The surface this nanobody covers on its target, a lipoprotein, is a patch of strands and adjoining loops. It mixes greasy valines and leucines with polar threonines, a histidine and an arginine.

Target sequence: MKKLLVIAALLSLTACSKVSIENYEKISVGMEKAELEKVLGSADSCEEKTLHTNCVWGNESKNITVTLVSDRVTLFSKKGL

Starting nanobody: QVQLQESGGGLVQAGGSLRLSCAASGSGIIILWMGWYRQAPGKEREFVAGINYRGNTSYADSVKGRFTISRDNDTVYLQMNSLKPEDTAVYYCAAVVLGLDRGGEQQDYWGQGTQVTVSS

A model of the two together, with the target as the first chain:
């Protein structure tokens, strides 16, 4: 009996998606990377250049892309949201 | 192509001030961010200050309250007050731009560097 409640709680935690218009609207230029990761979680991929890093959350059809310079949001965009 | 022209470095006594300038030139670009890095002998290049196209600024903890970054069009300035010997370094202007004729991809550029020496 007690074991079924624990399983149900764990399953509900795995269903959340953070790639959404609601979360996109929380992003602002100048936001620190740590703060951004509280909103979106860990990026699905990041490409680091010498001064900037481009990180992507989501997939090719639905995503949020953020350009970071010195660990701060400099540019961001959405697709399919 | 983008070129970055630094000026304003030199020798100053501890407690003094210097103002660095960096002018960006190039056609078909949008400058997203400009800033300053510095490199002291035997150390890795480190972030100092930056300003984006919306006017948001950021500073390394070691310079907060002493340095002020500002931007006028395609020129960035670094006002350095209360200088300390540990501020001695080569200061590099840096920029992140969008190249309009390159599909809007972000591109990184560096200046040649300008020496700042703070004597005790």
């Amino acid at each position: 009996m007690k074991k079924l409640l624990v399983i149900a709680a764990l399953l509900s935690l795995t269903a959340c998606s953070k790639v959404s218009i609601e979360n996109y609207e929380k992003i602002s230029v100048g936001m620190e990377k740590a703060e951004l990761e509280k909103v979106l979680g860990s990026a699905d991929s990041c490409e680091e250049k010498t001064l900037h890093t481009n990180c992507v959350w989501g997939n090719e059809s639905k995503n949020i892309t953020v350009t970071l310079v010195s660990d701060r949001v400099t540019l961001f965009s959405k697709k399919g949201l | 192509q983008v070129q970055l022209q630094e000026s304003g470095g030199g020798l100053v006594q501890a407690g003094g001030s210097l103002r660095l300038s960096c002018a960006a030139s190039g056609s078909g670009i949008i400058i997203l961010w400009m800033g300053w890095y510095r490199q002291a002998p035997g150390k890795e290049r480190e972030f100092v200050a930056g300003i984006n196209y919306r006017g948001n600024t950021s500073y390394a903890d070691s310079v907060k309250g002493r340095f002020t970054i500002s931007r006028d069009n395609d020129t960035v300035y670094l006002q350095m007050n209360s200088l300390k010997p540990e501020d001695t370094a080569v200061y590099y202007c840096a920029a992140v731009v969008l190249g309009l004729d390159r599909g809007g991809e972000q591109q990184d550029y560096w200046g040649q560097g300008t020496q700042v020496t703070v004597s005790s």

Numbering runs sequentially along each chain, without an antibody scheme. The patch comprises target Val29 and Gly30, the Lys49–His52 loop, Asn54, and Thr67 to Leu75 in part. All structures and outcomes here are computed, not measured. Every change is in the binder, and each mutant is built from and compared with the reference, the best design so far.

Claim: S58G is predicted to bind better than the reference. Agree or disagree? Disagree; it comes out about equal, and the reference stays. Ser58 in CDR2 rests against target Arg72, whereas glycine holds no steady contact. Binder Tyr53 meanwhile reaches target Thr74, which may offset the loss.

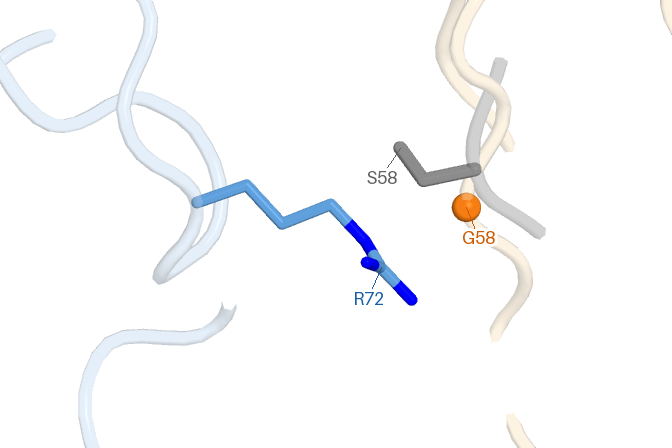
S58G beside target Arg72, with the old side chain gray, the new one orange and target residues blue. Here and below, any dashes link polar atoms that lie close in one sampled model; the text goes by what most predictions agree on, which may be fewer bonds.

Does V96A+D108L gain or lose predicted affinity? It loses heavily and is dropped, with no reliable placement on the target. In CDR3, Val96 touches target Leu51, His52 and Val69, while Asp108 hydrogen-bonds to the Thr50–His52 backbone and the Thr50 and His52 side chains. Alanine offers less surface and leucine cannot form those bonds, so either change could be responsible.

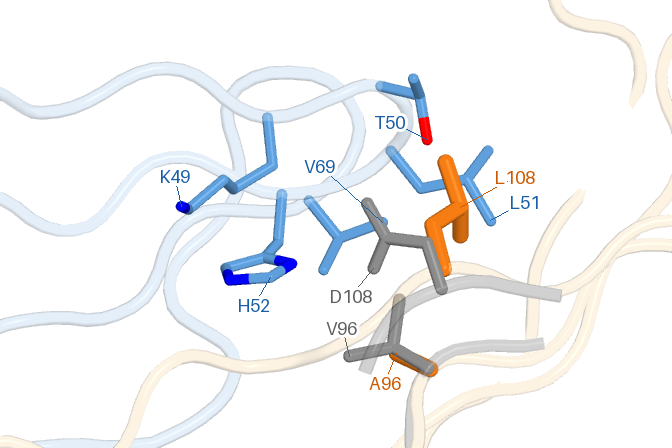
V96A+D108L overlaid on the reference pose, near target Lys49–His52 and Val69.

Statement: W33G would impair predicted recognition of the target. True? True, severely; no dependable complex emerges, and the reference stands. Trp33 in CDR1 lies against target Val69. Removing its ring probably leaves a hollow over that hydrophobic spot, and glycine may also loosen the loop.

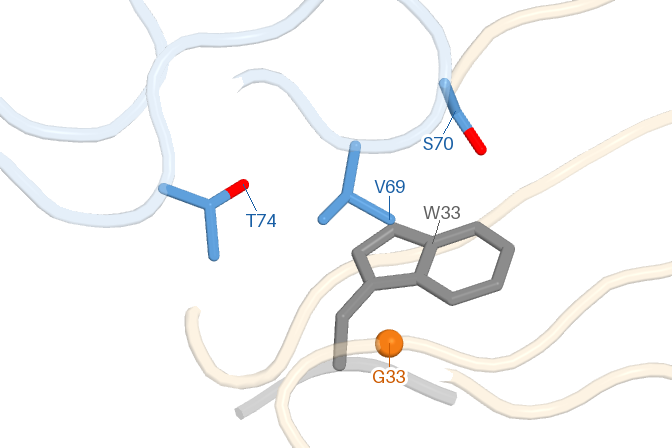
W33G near target Val69, Ser70 and Thr74.

Does W33Y+N52Y sacrifice modelled binding strength? No, strength improves, and this mutant becomes the reference. Tyr33 keeps target Val69 and adds Leu51. In CDR2, Asn52 touches target Val29; Tyr52 instead lies against Arg72 and Thr74 and hydrogen-bonds to the Val69 backbone. Binder Leu32 also meets target Leu75, and binder Trp110 bonds to Thr50. Tyrosine's flat ring and hydroxyl plausibly suit this mixed surface, but the credit belongs to the pair.

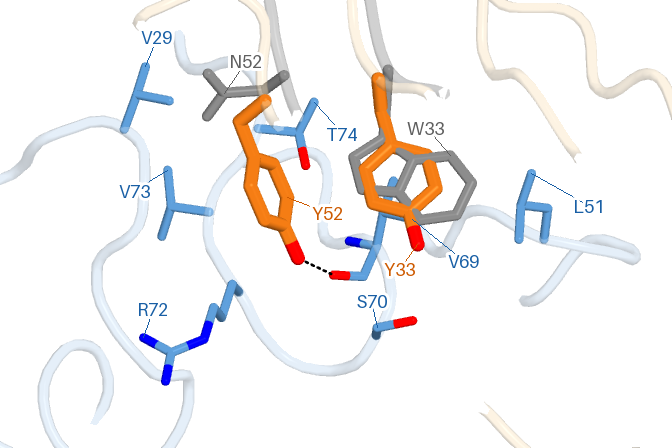
W33Y+N52Y among target Val29, Leu51, Val69, Arg72 and Thr74.

Claim: S58A is a better predicted binder than the reference. Agree or disagree? Agree, and it becomes the new reference. Ser58 by now both touches and hydrogen-bonds to target Arg72; alanine keeps only the touch. Perhaps a methyl suits arginine's hydrocarbon stem, preserving the contact that glycine gives up without tying up a polar group.

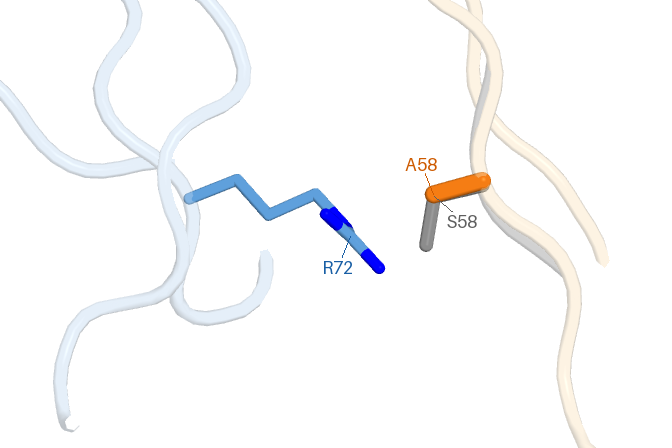
S58A beside target Arg72.

Would you expect L32N+N56S to gain or lose affinity? It is predicted to lose a great deal and is set aside. Leu32 in CDR1 leans on target Leu75, which asparagine only grazes. Asn56 in CDR2 bonds to the target's Val29 backbone and touches Gly30, while the shorter serine scarcely reaches either. Binder Val96 also loses Val69, and binder Gln106 trades its packing against His52 for Thr67, suggesting a wider shift.

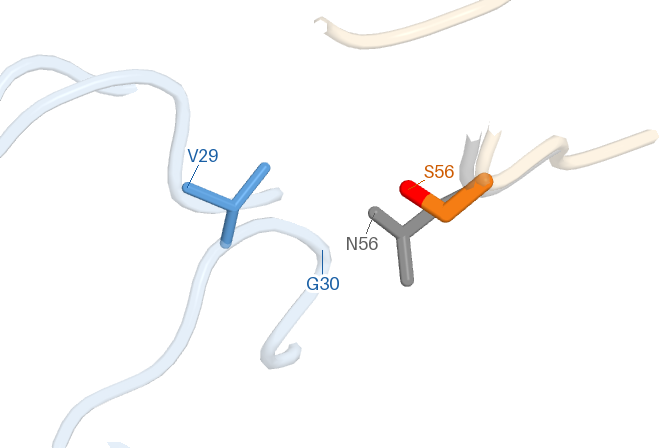
The N56S change beside target Val29 and Gly30.

Statement: D108L+Y109L would impair modelled recognition. True? True, greatly; the mutant finds no convincing position and is discarded. Tyr109 in CDR3 only brushes target Leu51, whereas Asp108 bonds along the Thr50–His52 loop. That makes the lost aspartate the likelier cause, although this pair cannot establish it.

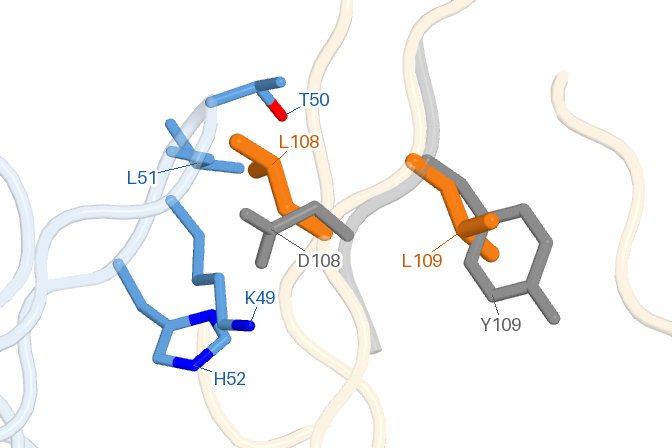
D108L+Y109L overlaid on the reference pose, near target Lys49–His52.

Does D108Y sacrifice predicted binding strength? Yes, a large amount, leaving the binding mode uncertain and the reference unchanged. Here position 108 changes alone. A compact carboxylate can accept hydrogen bonds from neighboring backbone NH groups of the target's Thr50–His52 loop, an arrangement that a bulky, neutral tyrosine probably cannot copy.

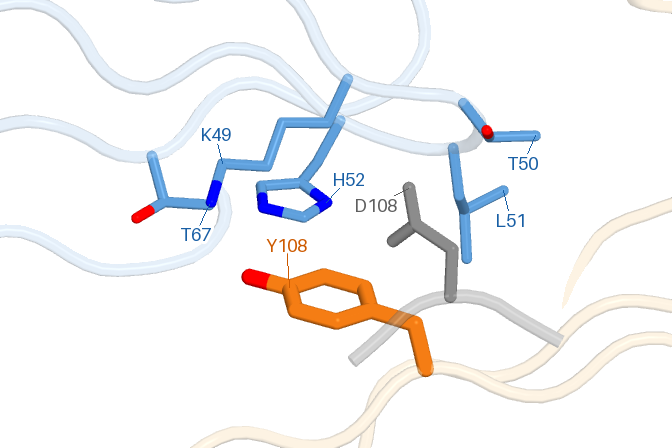
D108Y near target Lys49–His52 and Thr67.

Claim: Y33R+N56H outdoes the reference in predicted binding. Agree or disagree? Disagree; it is far worse, has no trustworthy pose, and is dropped. Arginine puts a charge where Tyr33 covers hydrophobic target Leu51 and Val69. Histidine puts a ring where Asn56 bonds to the target's Val29 backbone. Either could disturb the fit.

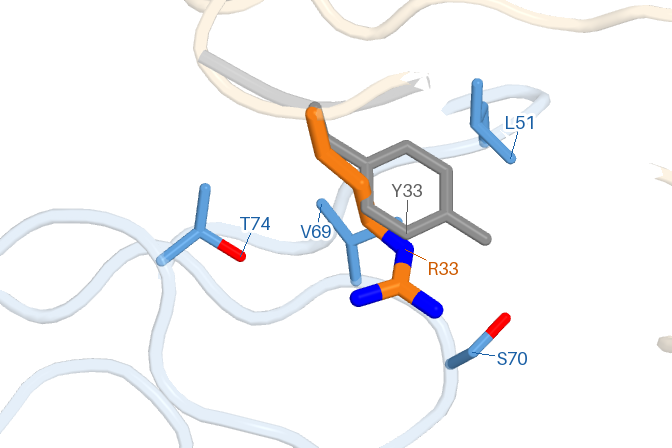
The Y33R change overlaid on the reference pose, near target Leu51 and Val69.

Does D108E raise or lower computed affinity? It lowers it, so Asp108 stays. Glutamate retains the bonds to the target's loop backbone and His52 side chain, but loses the one to the Thr50 side chain. Binder Tyr33 also leaves Leu51, and binder Trp110 loses its Thr50 bond. The carboxylate apparently preserves the pose, while the extra methylene may push the partners out of register.

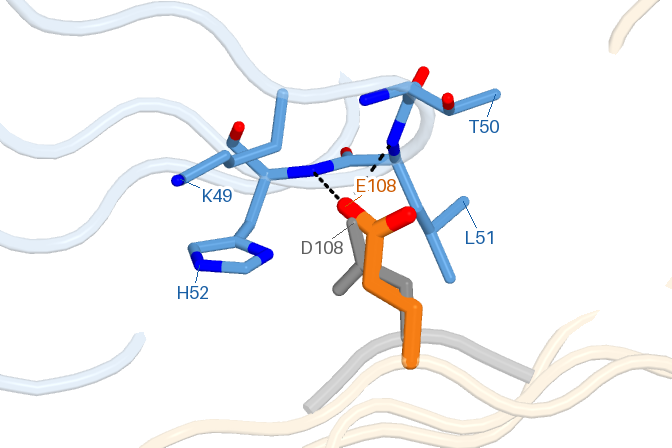
D108E beside target Lys49–His52.

Statement: Y53S+D108H would impair predicted recognition. True? True, by a wide margin; no settled complex appears, and the reference holds. Serine removes the CDR2 ring that touches target Val29, and histidine removes the carboxylate facing Thr50–His52. The result fits the other replacements of Asp108, but says little about Tyr53 alone.

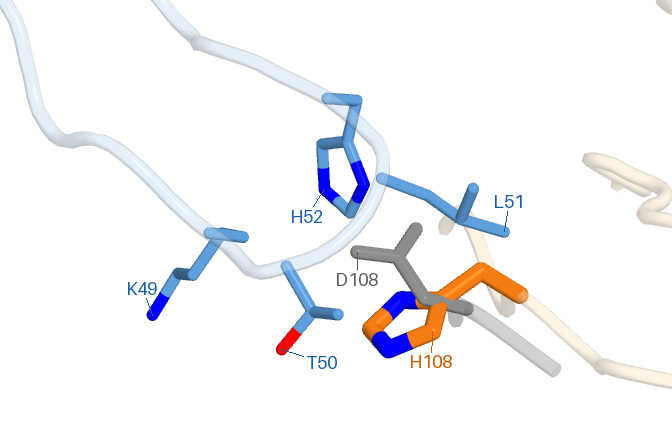
The D108H change beside target Lys49–His52.

Does Y52G+R54F sacrifice modelled binding strength? Yes, drastically, and with its placement in doubt the mutant is dropped. Glycine gives up Tyr52's bond to the target's Val69 backbone and its cover of Arg72 and Thr74. Phenylalanine replaces CDR2's flexible Arg54 against target Val29. Losing the tyrosine looks costlier, though the changes are not separated.

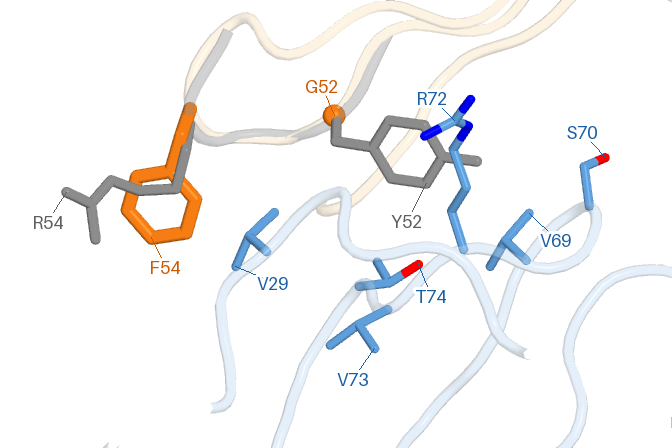
Y52G+R54F overlaid on the reference pose, near target Val29, Val69, Arg72 and Thr74.

Claim: R54L is predicted to bind better than the reference. Agree or disagree? Disagree; it is about level, so Arg54 remains. Both side chains touch target Val29. This suggests that the contact relies on hydrocarbon surface and has little need of the charge.

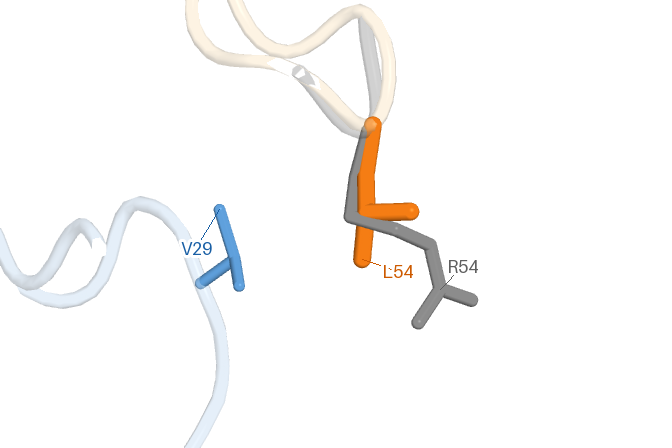
R54L beside target Val29.

Is A94N expected to gain or lose affinity? It loses a great deal, cannot be placed reliably, and is discarded. Ala94, at the base of CDR3, meets target Leu51, as do binder framework residues Tyr37 and Trp110. A larger, polar amide probably crowds this hydrophobic nook.

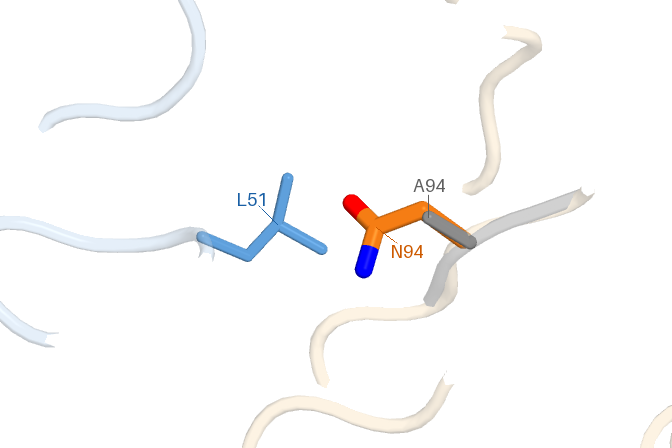
A94N overlaid on the reference pose, beside target Leu51.

Statement: Y33N+V96I would impair computed recognition. True? True, sharply; no credible pose results, and the reference stays. Tyr33 and Val96 both touch target Leu51 and Val69, with Val96 also meeting His52. Asparagine removes the ring, recalling W33G, while isoleucine adds bulk. The missing ring is a plausible cause, but isoleucine's share is unknown.

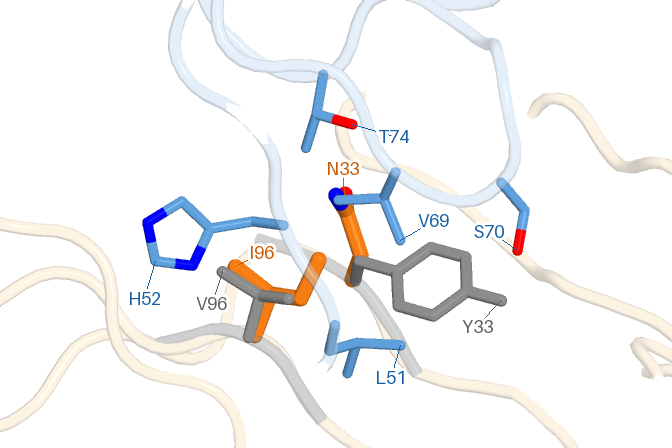
Y33N+V96I overlaid on the reference pose, near target Leu51, His52 and Val69.

Does Y52Q sacrifice predicted binding strength? Yes, so Tyr52 is kept. Glutamine bonds to target Thr74 and the Gly30 and Val73 backbone, and touches Val29 and Thr74. However, it abandons Arg72 and the Val69 backbone, while binder Leu32 loses Leu75 and binder Asn56 stops resting on Gly30. New hydrogen bonds apparently do not make up for a well-seated ring.

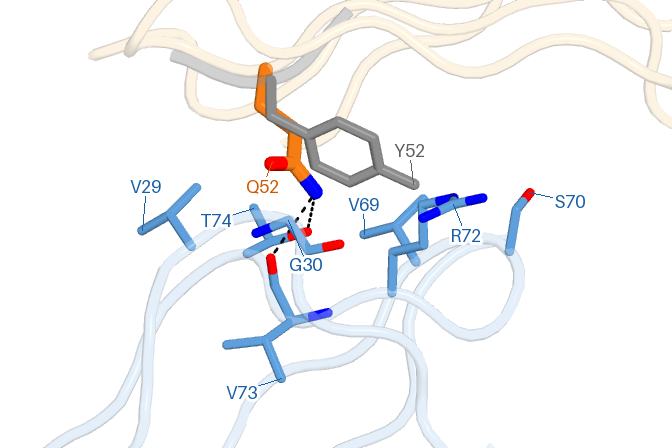
Y52Q among target Val29, Gly30, Val69 and Arg72–Thr74.

Claim: L32N is a better modelled binder than the reference. Agree or disagree? Disagree; it is worse, and Leu32 stays. Asparagine still touches target Leu75 and adds a bond from its backbone to Thr74, but an amide is probably a poorer partner for a leucine. The shifts at binder Val96 and Gln106 seen with L32N+N56S recur. That pair fares worse still, implying that N56S adds its own cost.

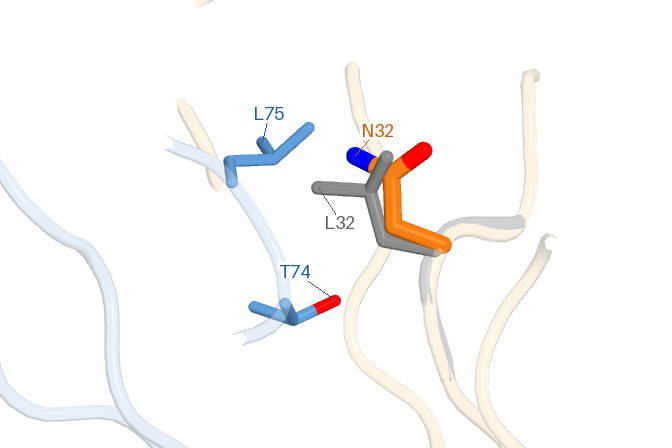
L32N beside target Thr74 and Leu75.

Does V96L gain or lose predicted affinity? It gains, and becomes the reference. Leucine keeps valine's contacts with target His52 and Val69 but gives up Leu51. Binder Gln106 gains a hydrogen bond to His52, and binder Trp110 settles against Thr50. Leucine's longer reach may let these neighbors fit more closely.

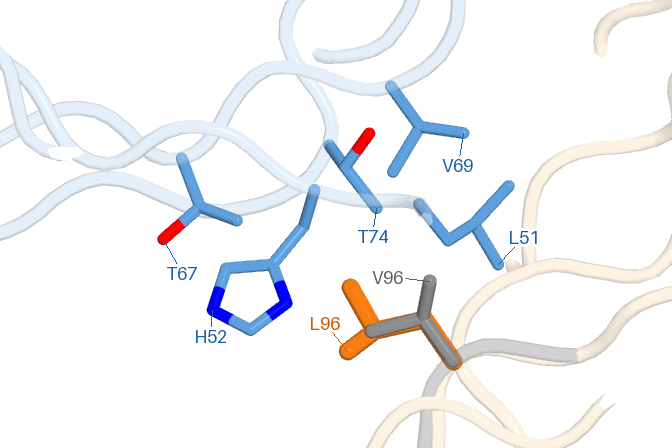
V96L among target Leu51, His52, Thr67, Val69 and Thr74.

The best design overall carries W33Y+N52Y+S58A+V96L. It is predicted to bind far better than the starting nanobody, with a confidently modelled interface.

Final sequence: QVQLQESGGGLVQAGGSLRLSCAASGSGIIILYMGWYRQAPGKEREFVAGIYYRGNTAYADSVKGRFTISRDNDTVYLQMNSLKPEDTAVYYCAALVLGLDRGGEQQDYWGQGTQVTVSS

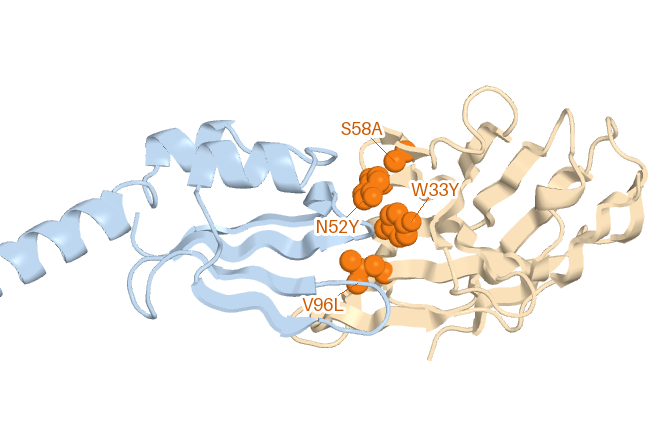
The final complex, with the target pale blue, the binder pale orange and side chains that differ from the start as orange spheres.

For this target, the predictions favor a short carboxylate at binder position 108, facing the Thr50–His52 loop. Even glutamate falls short of aspartate, and every mutant with a neutral residue there fares far worse. Around target Leu51 and Val69 they favor closely fitted nonpolar surface from the binder: an aromatic ring at 33, a small alanine at 94 and leucine at 96, supported by framework Tyr37 and Trp110.

Along the target's Arg72–Leu75 strand, they favor binder Tyr52, Ala58 and Leu32. Asn56 appears worth keeping beside target Gly30, while position 54 accepts arginine or leucine. The predictions argue against removing the rings at 33 and 52, placing an amide at 32 or 94, and trading a good nonpolar fit for extra hydrogen bonds.